User: The target is a Radical SAM core domain-containing protein from Spirotrichea.

Target sequence: MLQRMRRNHTREAYLELIQHIRNKVPGVALSSDFICGFCDETEEEFNDTISLIEKVEYDMAFLFAYSMREKTHAHRRMEDNVPEAVKKERLIKMIDTFKKHQLIKQKAEIGKYHLVMVDGNGRLGETQLTGLTDTNKRAVFQQIESRQIAVGDLVVAKVIDASQNTLFCETDGKKLSVTDFHAAYRTSV

Starting binder: QRDYYLRLLIPPDDDLGLSRRVAISIILRRNGEVEIEPFGDFDDEADKFVDQLRRWIEERILQ

Predicted structure:
């Protein structure tokens, strides 16, 4: 059902909503889409987008540069007056802005435990294993001396470092079911 | 003015009455309209949570 909000305060309402949601649901993950370089986008409008990404600190952001390649009535009637170099610069700035807080969130995983479903070798060959965590993040760790960890195993791993896209973990090879892991590591008070 | 898009992924939470993860899309339109839609598998728990969120939005954000 569509409902109307106070017209003059849409940005403020959005930020208030986000604050309320985060207060009620501390574990919530927030994401959004952003397009830069749309027709007639001003520097001020773009800077408002940047400030929103900075202020909200989205858990995931889908970032695009505008393209007038579709045959729509809007496409046919609008002049694409934002230079391609400006679109590229704006996209890069959006990406860098999002990546700053994304890296902070990744680094905040250091010291935490994850259940990793092992799906292959990492970039360093047969001694490095990779998989997805219970939170769907890419993790890598070294095979243990006994070489007991194989593809398909569910392995408990502790995060010891992080990059933008990867959690660097260590493990002693402990294997748990999803249910047992959740009970031991994800039950909150 | 612009449209604002937000997607929520809410983990299971006993205090919220959610035994499953819930996904919600919210759009605040520049014309003042608000759209709130859960997506993925719906169940009664998810519907109750979405109704609570709608009531909060009605009380605090809508005219």
């Amino acid at each position: 059902m569509l409902q109307r909000m106070r017209r003059n305060h849409t940005r403020e309402a959005y930020l208030e909503l986000i604050q309320h949601i985060r207060n009620k649901v501390p574990g919530v993950a927030l994401s959004s889409d952003f397009i830069c370089g749309f027709c007639d986008e001003t520097e001020e409008e773009f800077n408002d987008t940047i400030s929103l990404i900075e202020k909200v600190e989205y858990d995931m952001a889908f970032l695009f540069a505008y393209s007038m390649r579709e045959k729509t009535h809007a496409h046919r009637r609008m002049e694409d007056n934002v230079p391609e170099a400006v679109k590229k610069e704006r996209l890069i700035k959006m990406i860098d802005t999002f990546k700053k807080h994304q890296l902070i969130k990744q680094k905040a995983e250091i010291g935490k435990y994850h259940l990793v479903m092992v799906d292959g070798n990492g970039r360093l060959g047969e001694t490095q294993l990779t998989g997805l965590t219970d939170t769907n993040k890419r993790a890598v760790f070294q095979q243990i001396e006994s070489r007991q960890i194989a593809v398909g195993d569910l392995v408990v791993a502790k995060v010891i470092d992080a990059s933008q896209n990867t959690l660097f973990c260590e493990t002693d090879g402990k294997k748990l079911s999803v249910t047992d892991f959740h009970a031991a590591y994800r039950t909150s008070v | 003015q612009r449209d604002y898009y937000l997607r929520l992924l809410i983990p299971p939470d006993d205090d919220l009455g959610l035994s499953r993860r819930v996904a919600i899309s919210i759009i605040l339109r520049r014309n003042g309209e608000v759209e709130i839609e859960p997506f993925g598998d719906f169940d009664d728990e998810a519907d109750k949570f979405v109704d609570q969120l709608r009531r909060w939005i009605e009380e605090r954000i809508l005219q």

Reply: Every structure and binding effect here is computed rather than measured.

User: In the first trial, does L9P/E33R/I57M push affinity up or down? Binder Leu9 pairs with target Ala29's backbone, Glu33 salt-bridges target Arg4, and Ile57 touches target Leu17.

Reply: Neither direction, the predictions suggest, so the start remains the reference. Met57 keeps its contact, but the salt bridge goes. Pro9, lacking an amide hydrogen, merely rests against target Ala29, and nearby contacts with target Val25 and Gly27 lapse.

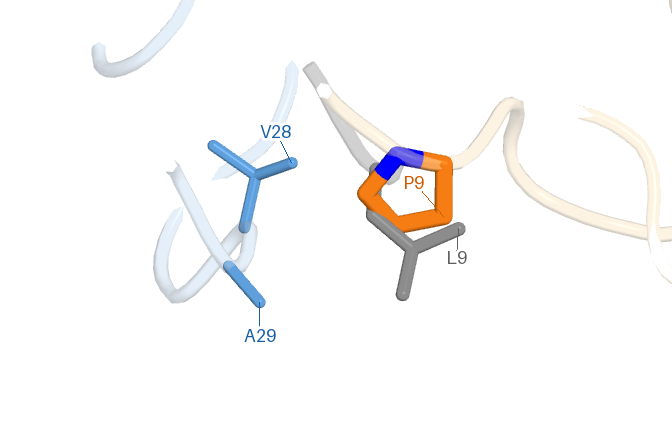
L9P beside target Val28 and Ala29, with the old side chain gray, the new one orange and target residues blue. The close-ups each come from a single predicted structure, whose polar contacts are dashed; the text follows the consensus of the predictions, so the two can differ.

User: Is L6H/L62F a help, a hindrance, or neither? Binder Leu6 sits against target Tyr14, Ile18 and Leu30, and Leu62 against target Gln3, Arg4 and Met5.

Reply: A large predicted hindrance. Phe62 keeps the same partners, whereas His6 hydrogen-bonds to target Tyr14 and Ser32 and leaves Ile18 and Leu30. A polar ring probably suits that greasy patch poorly, though neither substitution is tested alone.

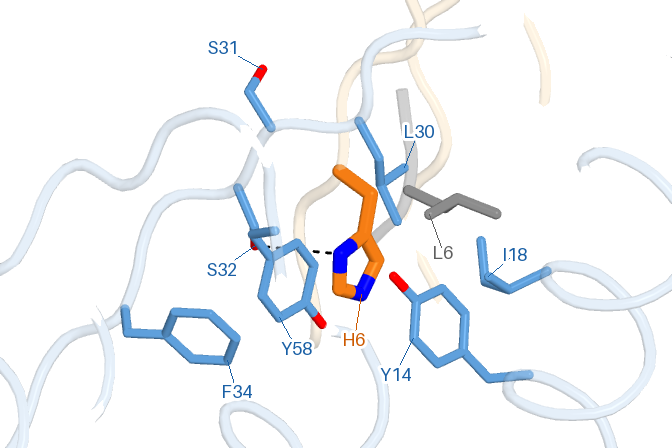
L6H with target Tyr14, Ile18, Leu30, Ser32 and Tyr58.

User: Can Q1Y/R2N/L9I out-bind the reference? Binder Gln1 hydrogen-bonds to target Arg7 and Thr10, Arg2 to target Thr49, and Leu9 to target Ala29.

Reply: No, it ties in the predictions. Tyr1 and Asn2 find no lasting partners, while Ile9 keeps the backbone pairing and adds target Asn136. The terminal bonds may matter little, or the changes may cancel.

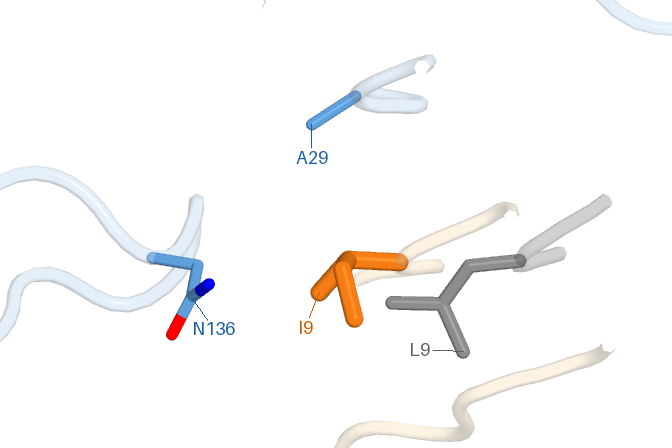
L9I with target Ala29 and Asn136.

User: Which way does Y5F/R7D move affinity? Binder Tyr5's backbone bonds to target Tyr14 and Ser32; Arg7 pairs with target Ser31 and salt-bridges target Asp33.

Reply: Neither way, as modelled. The backbone bonds survive, and losing the salt bridge has no evident cost, although binder Arg2 gains one with target Asp48. This stretch of strand seems to hold mainly through its backbone.

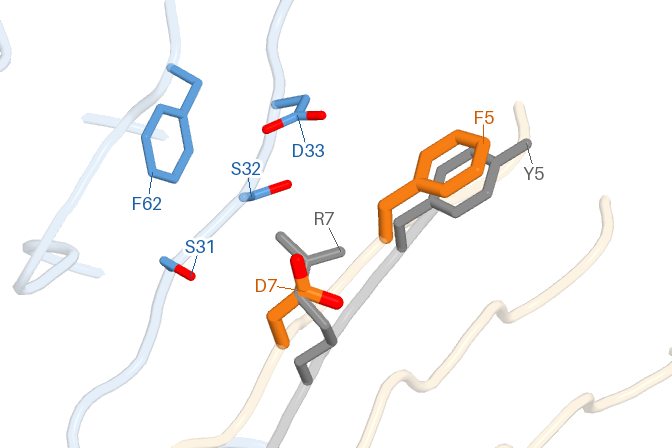
R7D and Y5F with target Ser31, Ser32, Asp33 and Phe62.

User: What's your verdict on Y5K/I26V/E33R? Besides Tyr5's backbone bonds, this involves binder Ile26 against target Leu17 and Glu33's bridge to target Arg4.

Reply: Neither help nor hindrance is predicted. Lys5 keeps the backbone bonds, the shorter Val26 only grazes target Leu17, and Arg33 has no stable partner. The bridge again looks dispensable.

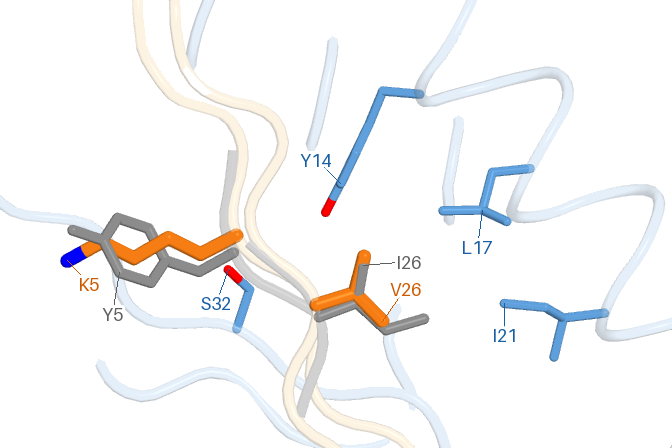
Y5K and I26V with target Tyr14, Leu17, Ile21 and Ser32.

User: Can R7H/E33V beat the reference? It replaces the binder residues that salt-bridge target Asp33 and Arg4.

Reply: No, the computed result is a tie. His7 stays paired with target Ser31, lies against Ser31 and Ser32, and hydrogen-bonds to Asp33, perhaps standing in for arginine. Val33 makes no regular contact.

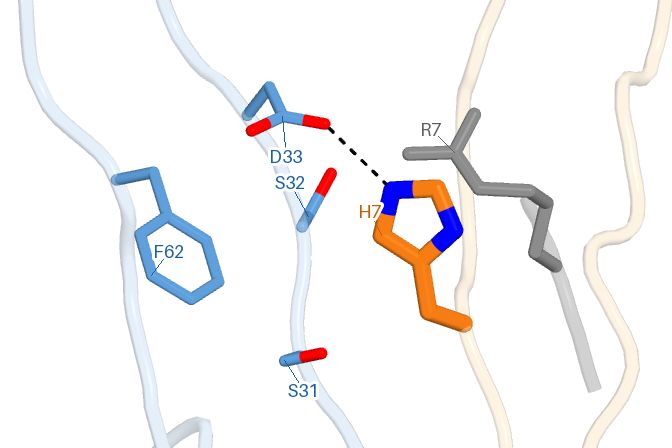
R7H with target Ser31, Ser32, Asp33 and Phe62.

User: Does L9I/D14P/E33T raise or lower affinity? Binder Leu9 pairs with target Ala29, Asp14 has no lasting partner, and Glu33 bridges to target Arg4.

Reply: Predicted affinity goes up, and this becomes the reference. Ile9 adds target Asn136, while Thr33 only brushes target Gln3. Pro14 settles against target His182, and binder Asp15 now hydrogen-bonds to that histidine. Proline may stiffen the loop into a useful shape, but the substitutions' shares aren't separated.

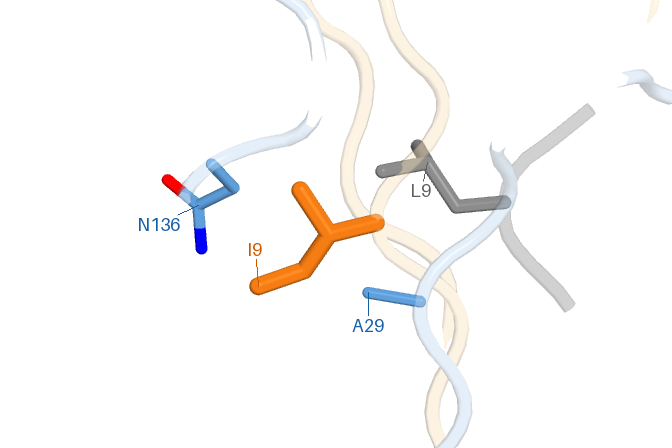
L9I with target Ala29 and Asn136.

User: Does Q1G/Q63N help or hinder? Binder Gln1 bonds to target Arg7 and Thr10, and in this reference Gln63 pairs with target Arg4's backbone.

Reply: Neither, really, by prediction. Both ends let go of the target, suggesting that these probably mobile termini contribute little.

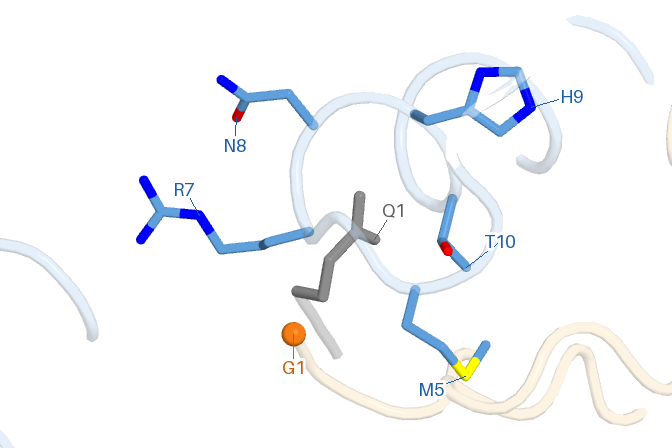
Q1G with target Arg7, Asn8, His9 and Thr10.

User: Can L8E/L16F out-bind the reference? Binder Leu8 nestles among target Ile21, Val28 and Leu30, and Leu16 touches target Val25.

Reply: No, it is predicted to fall far short. The pose shifts: Glu8 bonds to target Ser31, and Phe16 moves to a patch including target Leu115, Met117 and Leu154. Burying a carboxylate in leucine's hydrophobic site would be costly, which may explain the shift, though Phe16 could contribute.

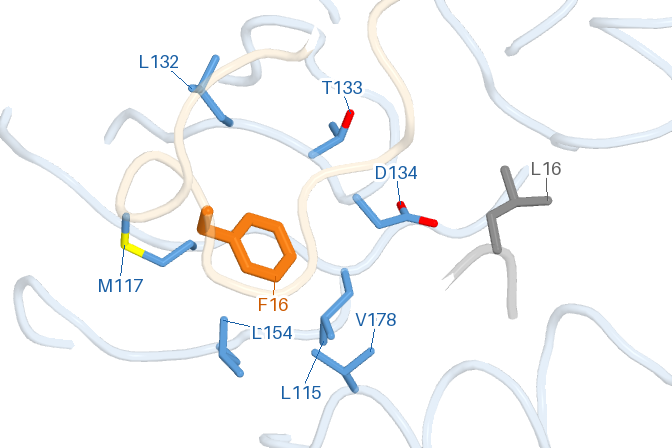
L16F, with the old binder laid onto the new pose, near target Leu115, Met117, Thr133, Asp134 and Leu154.

User: Is affinity up or down with L8I/I61F? Binder Leu8 occupies that same site, and Ile61 touches target Leu17.

Reply: Neither, the modelling suggests. Ile8 loses target Val28 but keeps Ile21 and Leu30, apparently preserving enough hydrophobic contact. Phe61 trades target Leu17 for Met5, Ala13 and Glu16.

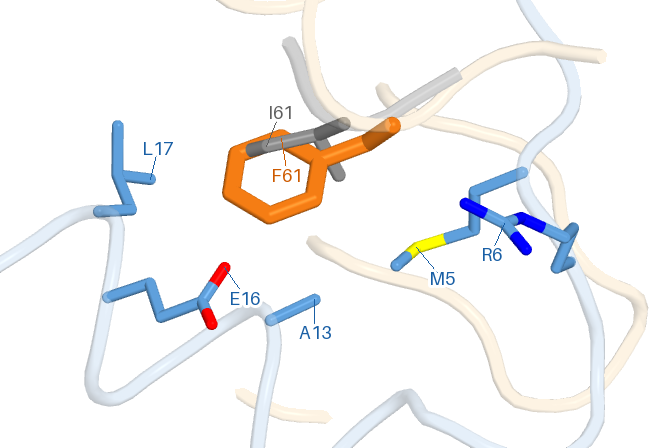
I61F with target Met5, Ala13, Glu16 and Leu17.

User: How do you judge Q1S/Y4M? Binder Gln1 bonds to target Arg7 and Thr10; Tyr4 lies against target Thr10, Arg11, Tyr14 and Leu52.

Reply: No real change in binding is expected. Ser1 only skims target Arg7, while Met4 keeps all of tyrosine's partners, so an aromatic ring seems unnecessary there.

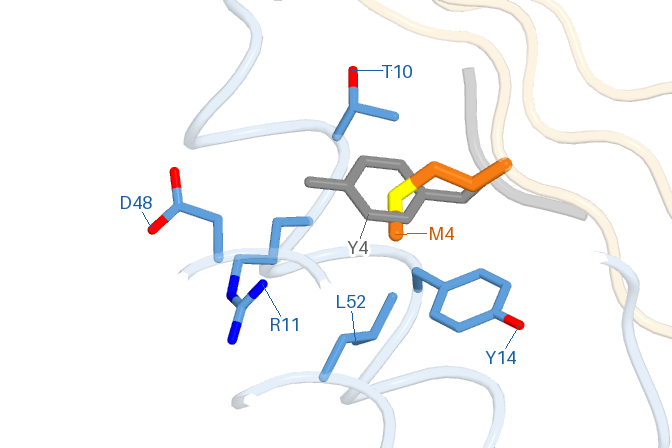
Y4M with target Thr10, Arg11, Tyr14 and Leu52.

User: Can Y4H/Y5L/R29K outdo the reference? Binder Tyr4 covers that patch, Tyr5's backbone bonds to target Tyr14 and Ser32, and Arg29 grazes target Thr10.

Reply: No, they are predicted to finish level. His4 loses target Leu52 but hydrogen-bonds to Thr10. Leu5 keeps the backbone bonds and adds target Asp33, while Lys29 stays peripheral. Small gains and losses may balance.

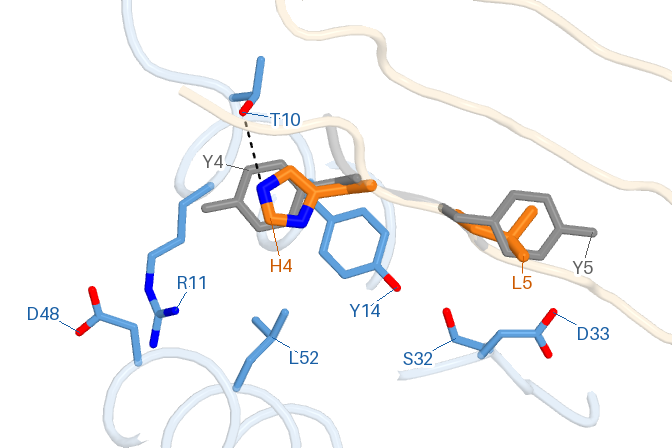
Y4H and Y5L with target Thr10, Arg11, Tyr14, Ser32, Asp33 and Leu52.

User: Where does Y5P/I61L/Q63N take affinity? Binder Tyr5 makes those backbone bonds, Ile61 touches target Leu17, and Gln63 pairs with target Arg4.

Reply: It stays about level in the calculations. Even Pro5 keeps the bonds, which implies they use its carbonyl oxygen. Leu61 spreads over target Ala13, Glu16 and Leu17, while Asn63 hardly reaches target Arg4.

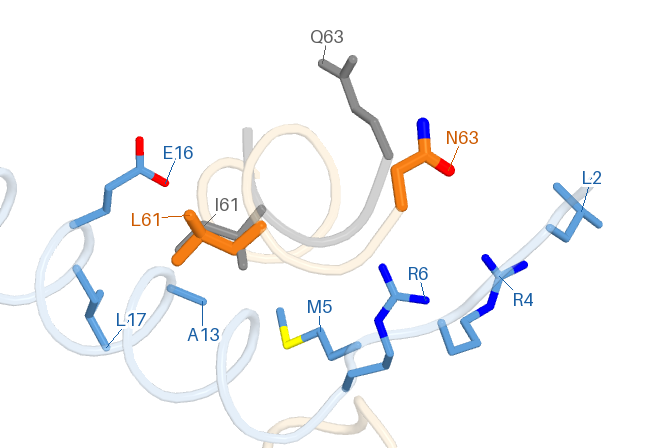
I61L and Q63N with target Arg4, Ala13, Glu16 and Leu17.

User: Is Q1I/L8I/R29Q a help or a hindrance? Binder Gln1 bonds to target Arg7 and Thr10, Leu8 meets target Ile21, Val28 and Leu30, and Arg29 grazes target Thr10.

Reply: Neither, as predicted. Ile1 disengages, Gln29 remains marginal, and Ile8 again holds target Ile21 and Leu30, reinforcing the idea that a similar hydrophobic side chain suffices.

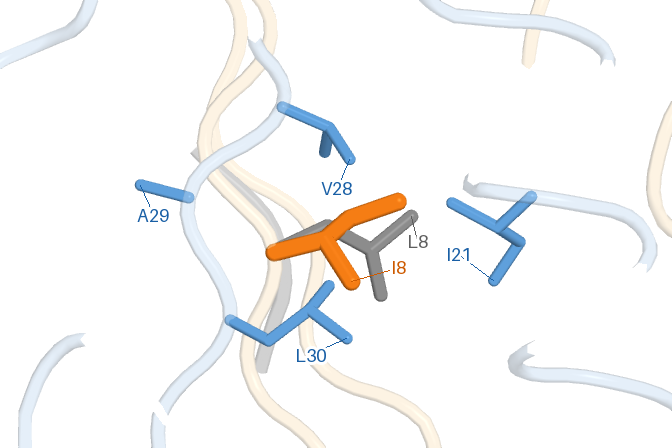
L8I with target Ile21, Val28 and Leu30.

User: Can Q1R/L28N bind better than the reference? Binder Gln1 has those terminal bonds, and Leu28 rests on target Ala13 and Tyr14.

Reply: No, it falls far short in the predictions, and no reliable pose emerges from which to read contacts. Since position 1 has tolerated varied replacements, suspicion falls on Asn28. Its polar amide may spoil packing against the target helix, or the binder's own fold.

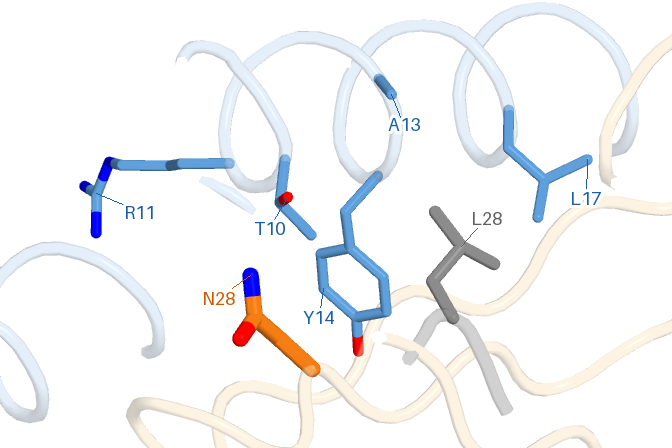
L28N, with the variant laid onto the earlier design's pose, beside target Ala13, Tyr14 and Leu17.

User: Does R7K/I9A/P14Y push affinity up or down? Binder Arg7 meets target Ser31, Asp33 and Phe62; Ile9 meets target Ala29 and Asn136; Pro14 rests on target His182.

Reply: Down, by prediction. The backbone pairing and Asp33 bridge survive, but Lys7 loses target Phe62 and Ala9 loses target Asn136. Tyr14 of the binder lies on target Val178 and Thr179, and binder Asp15's bond to target His182 disappears. Losing the loop's hold plausibly contributes, though blame can't be apportioned.

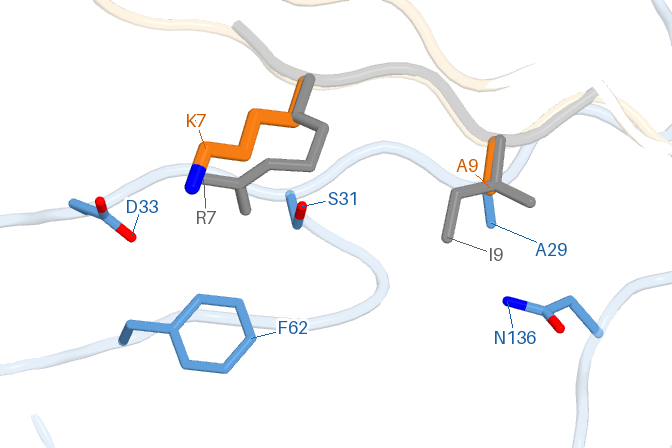
R7K and I9A with target Ala29, Ser31, Asp33, Phe62 and Asn136.

User: What's your verdict on Y5L/I61L? Binder Tyr5's backbone bonds to target Tyr14 and Ser32, and Ile61 touches target Leu17.

Reply: A predicted help, making this the new reference. Leu5 keeps those bonds and lies against target Asp33, while Leu61 moves onto target Ala13 and Glu16. The leucines may fit more snugly, but each appeared earlier in a tied variant, so neither earns sole credit.

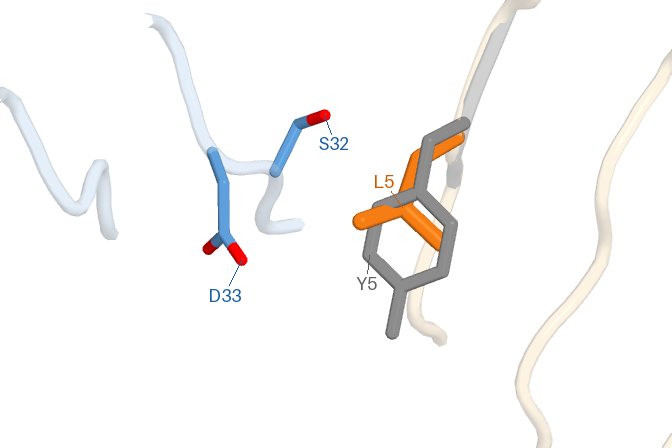
Y5L with target Ser32 and Asp33.

User: Can L5V/R21Y/R29D out-bind that reference? Binder Leu5 touches target Asp33, Arg21 hydrogen-bonds to target Asn136, and Arg29 grazes target Thr10.

Reply: No, it is expected to fall short. Val5 keeps the backbone bonds but loses target Asp33, Tyr21 bonds instead to the backbone of target Thr133 and Asp134, and Asp29 remains marginal. The lost contacts may matter, but they don't single out a cause.

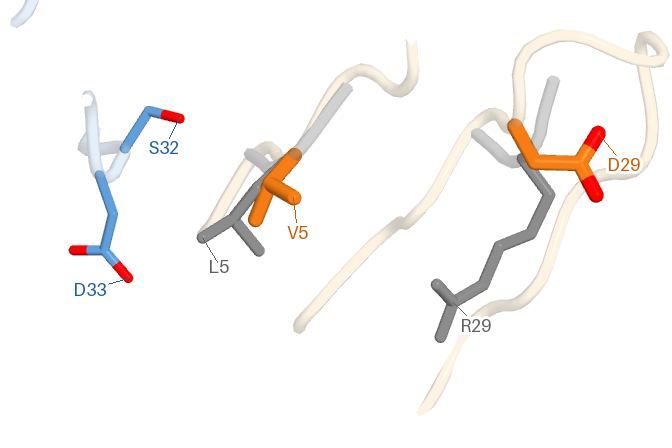
L5V and R29D with target Ser32 and Asp33.

User: Which design comes out best overall?

Reply: The one carrying Y5L/L9I/D14P/E33T/I61L, with a confidently modelled interface and far better predicted binding than the start.

Final binder: QRDYLLRLIIPPDPDLGLSRRVAISIILRRNGTVEIEPFGDFDDEADKFVDQLRRWIEERLLQ

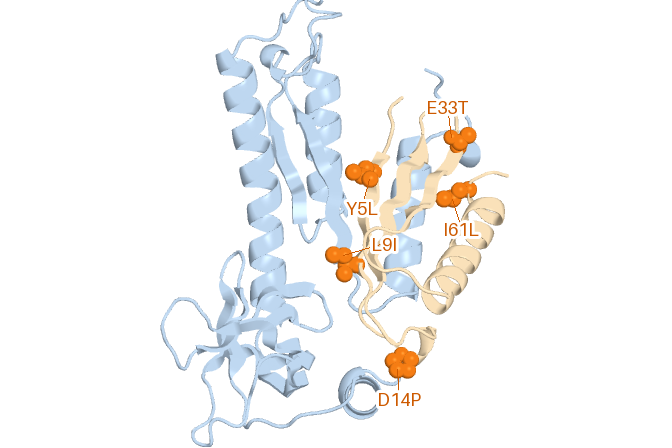
The whole final complex, with the target pale blue, the binder pale orange and side chains that differ from the start as orange spheres.

User: What does this target want from a binder?

Reply: The predictions favor a strand whose backbone, at binder positions 5, 7 and 9, bonds along target Ala29 to Ser32. Beside it they favor hydrophobic side chains: Leu6 against target Tyr14, Ile18 and Leu30, leucine or isoleucine at 8 against target Ile21 and Leu30, and Leu28 against target Ala13 and Tyr14. The largest predicted losses all involve a polar or charged replacement at one of these positions, always alongside another substitution, so such replacements are best avoided.

Around that core, the predictions favor binder Ile9 by target Asn136, Pro14 and Asp15 at target His182, and Leu5 together with Leu61. Variants that shrink position 9 while replacing Pro14, or shrink Leu5 while replacing Arg21 and Arg29, fare worse. Binder position 4 accepts several sizeable side chains, while the termini and the salt bridges from positions 7 and 33 appear to offer the most freedom.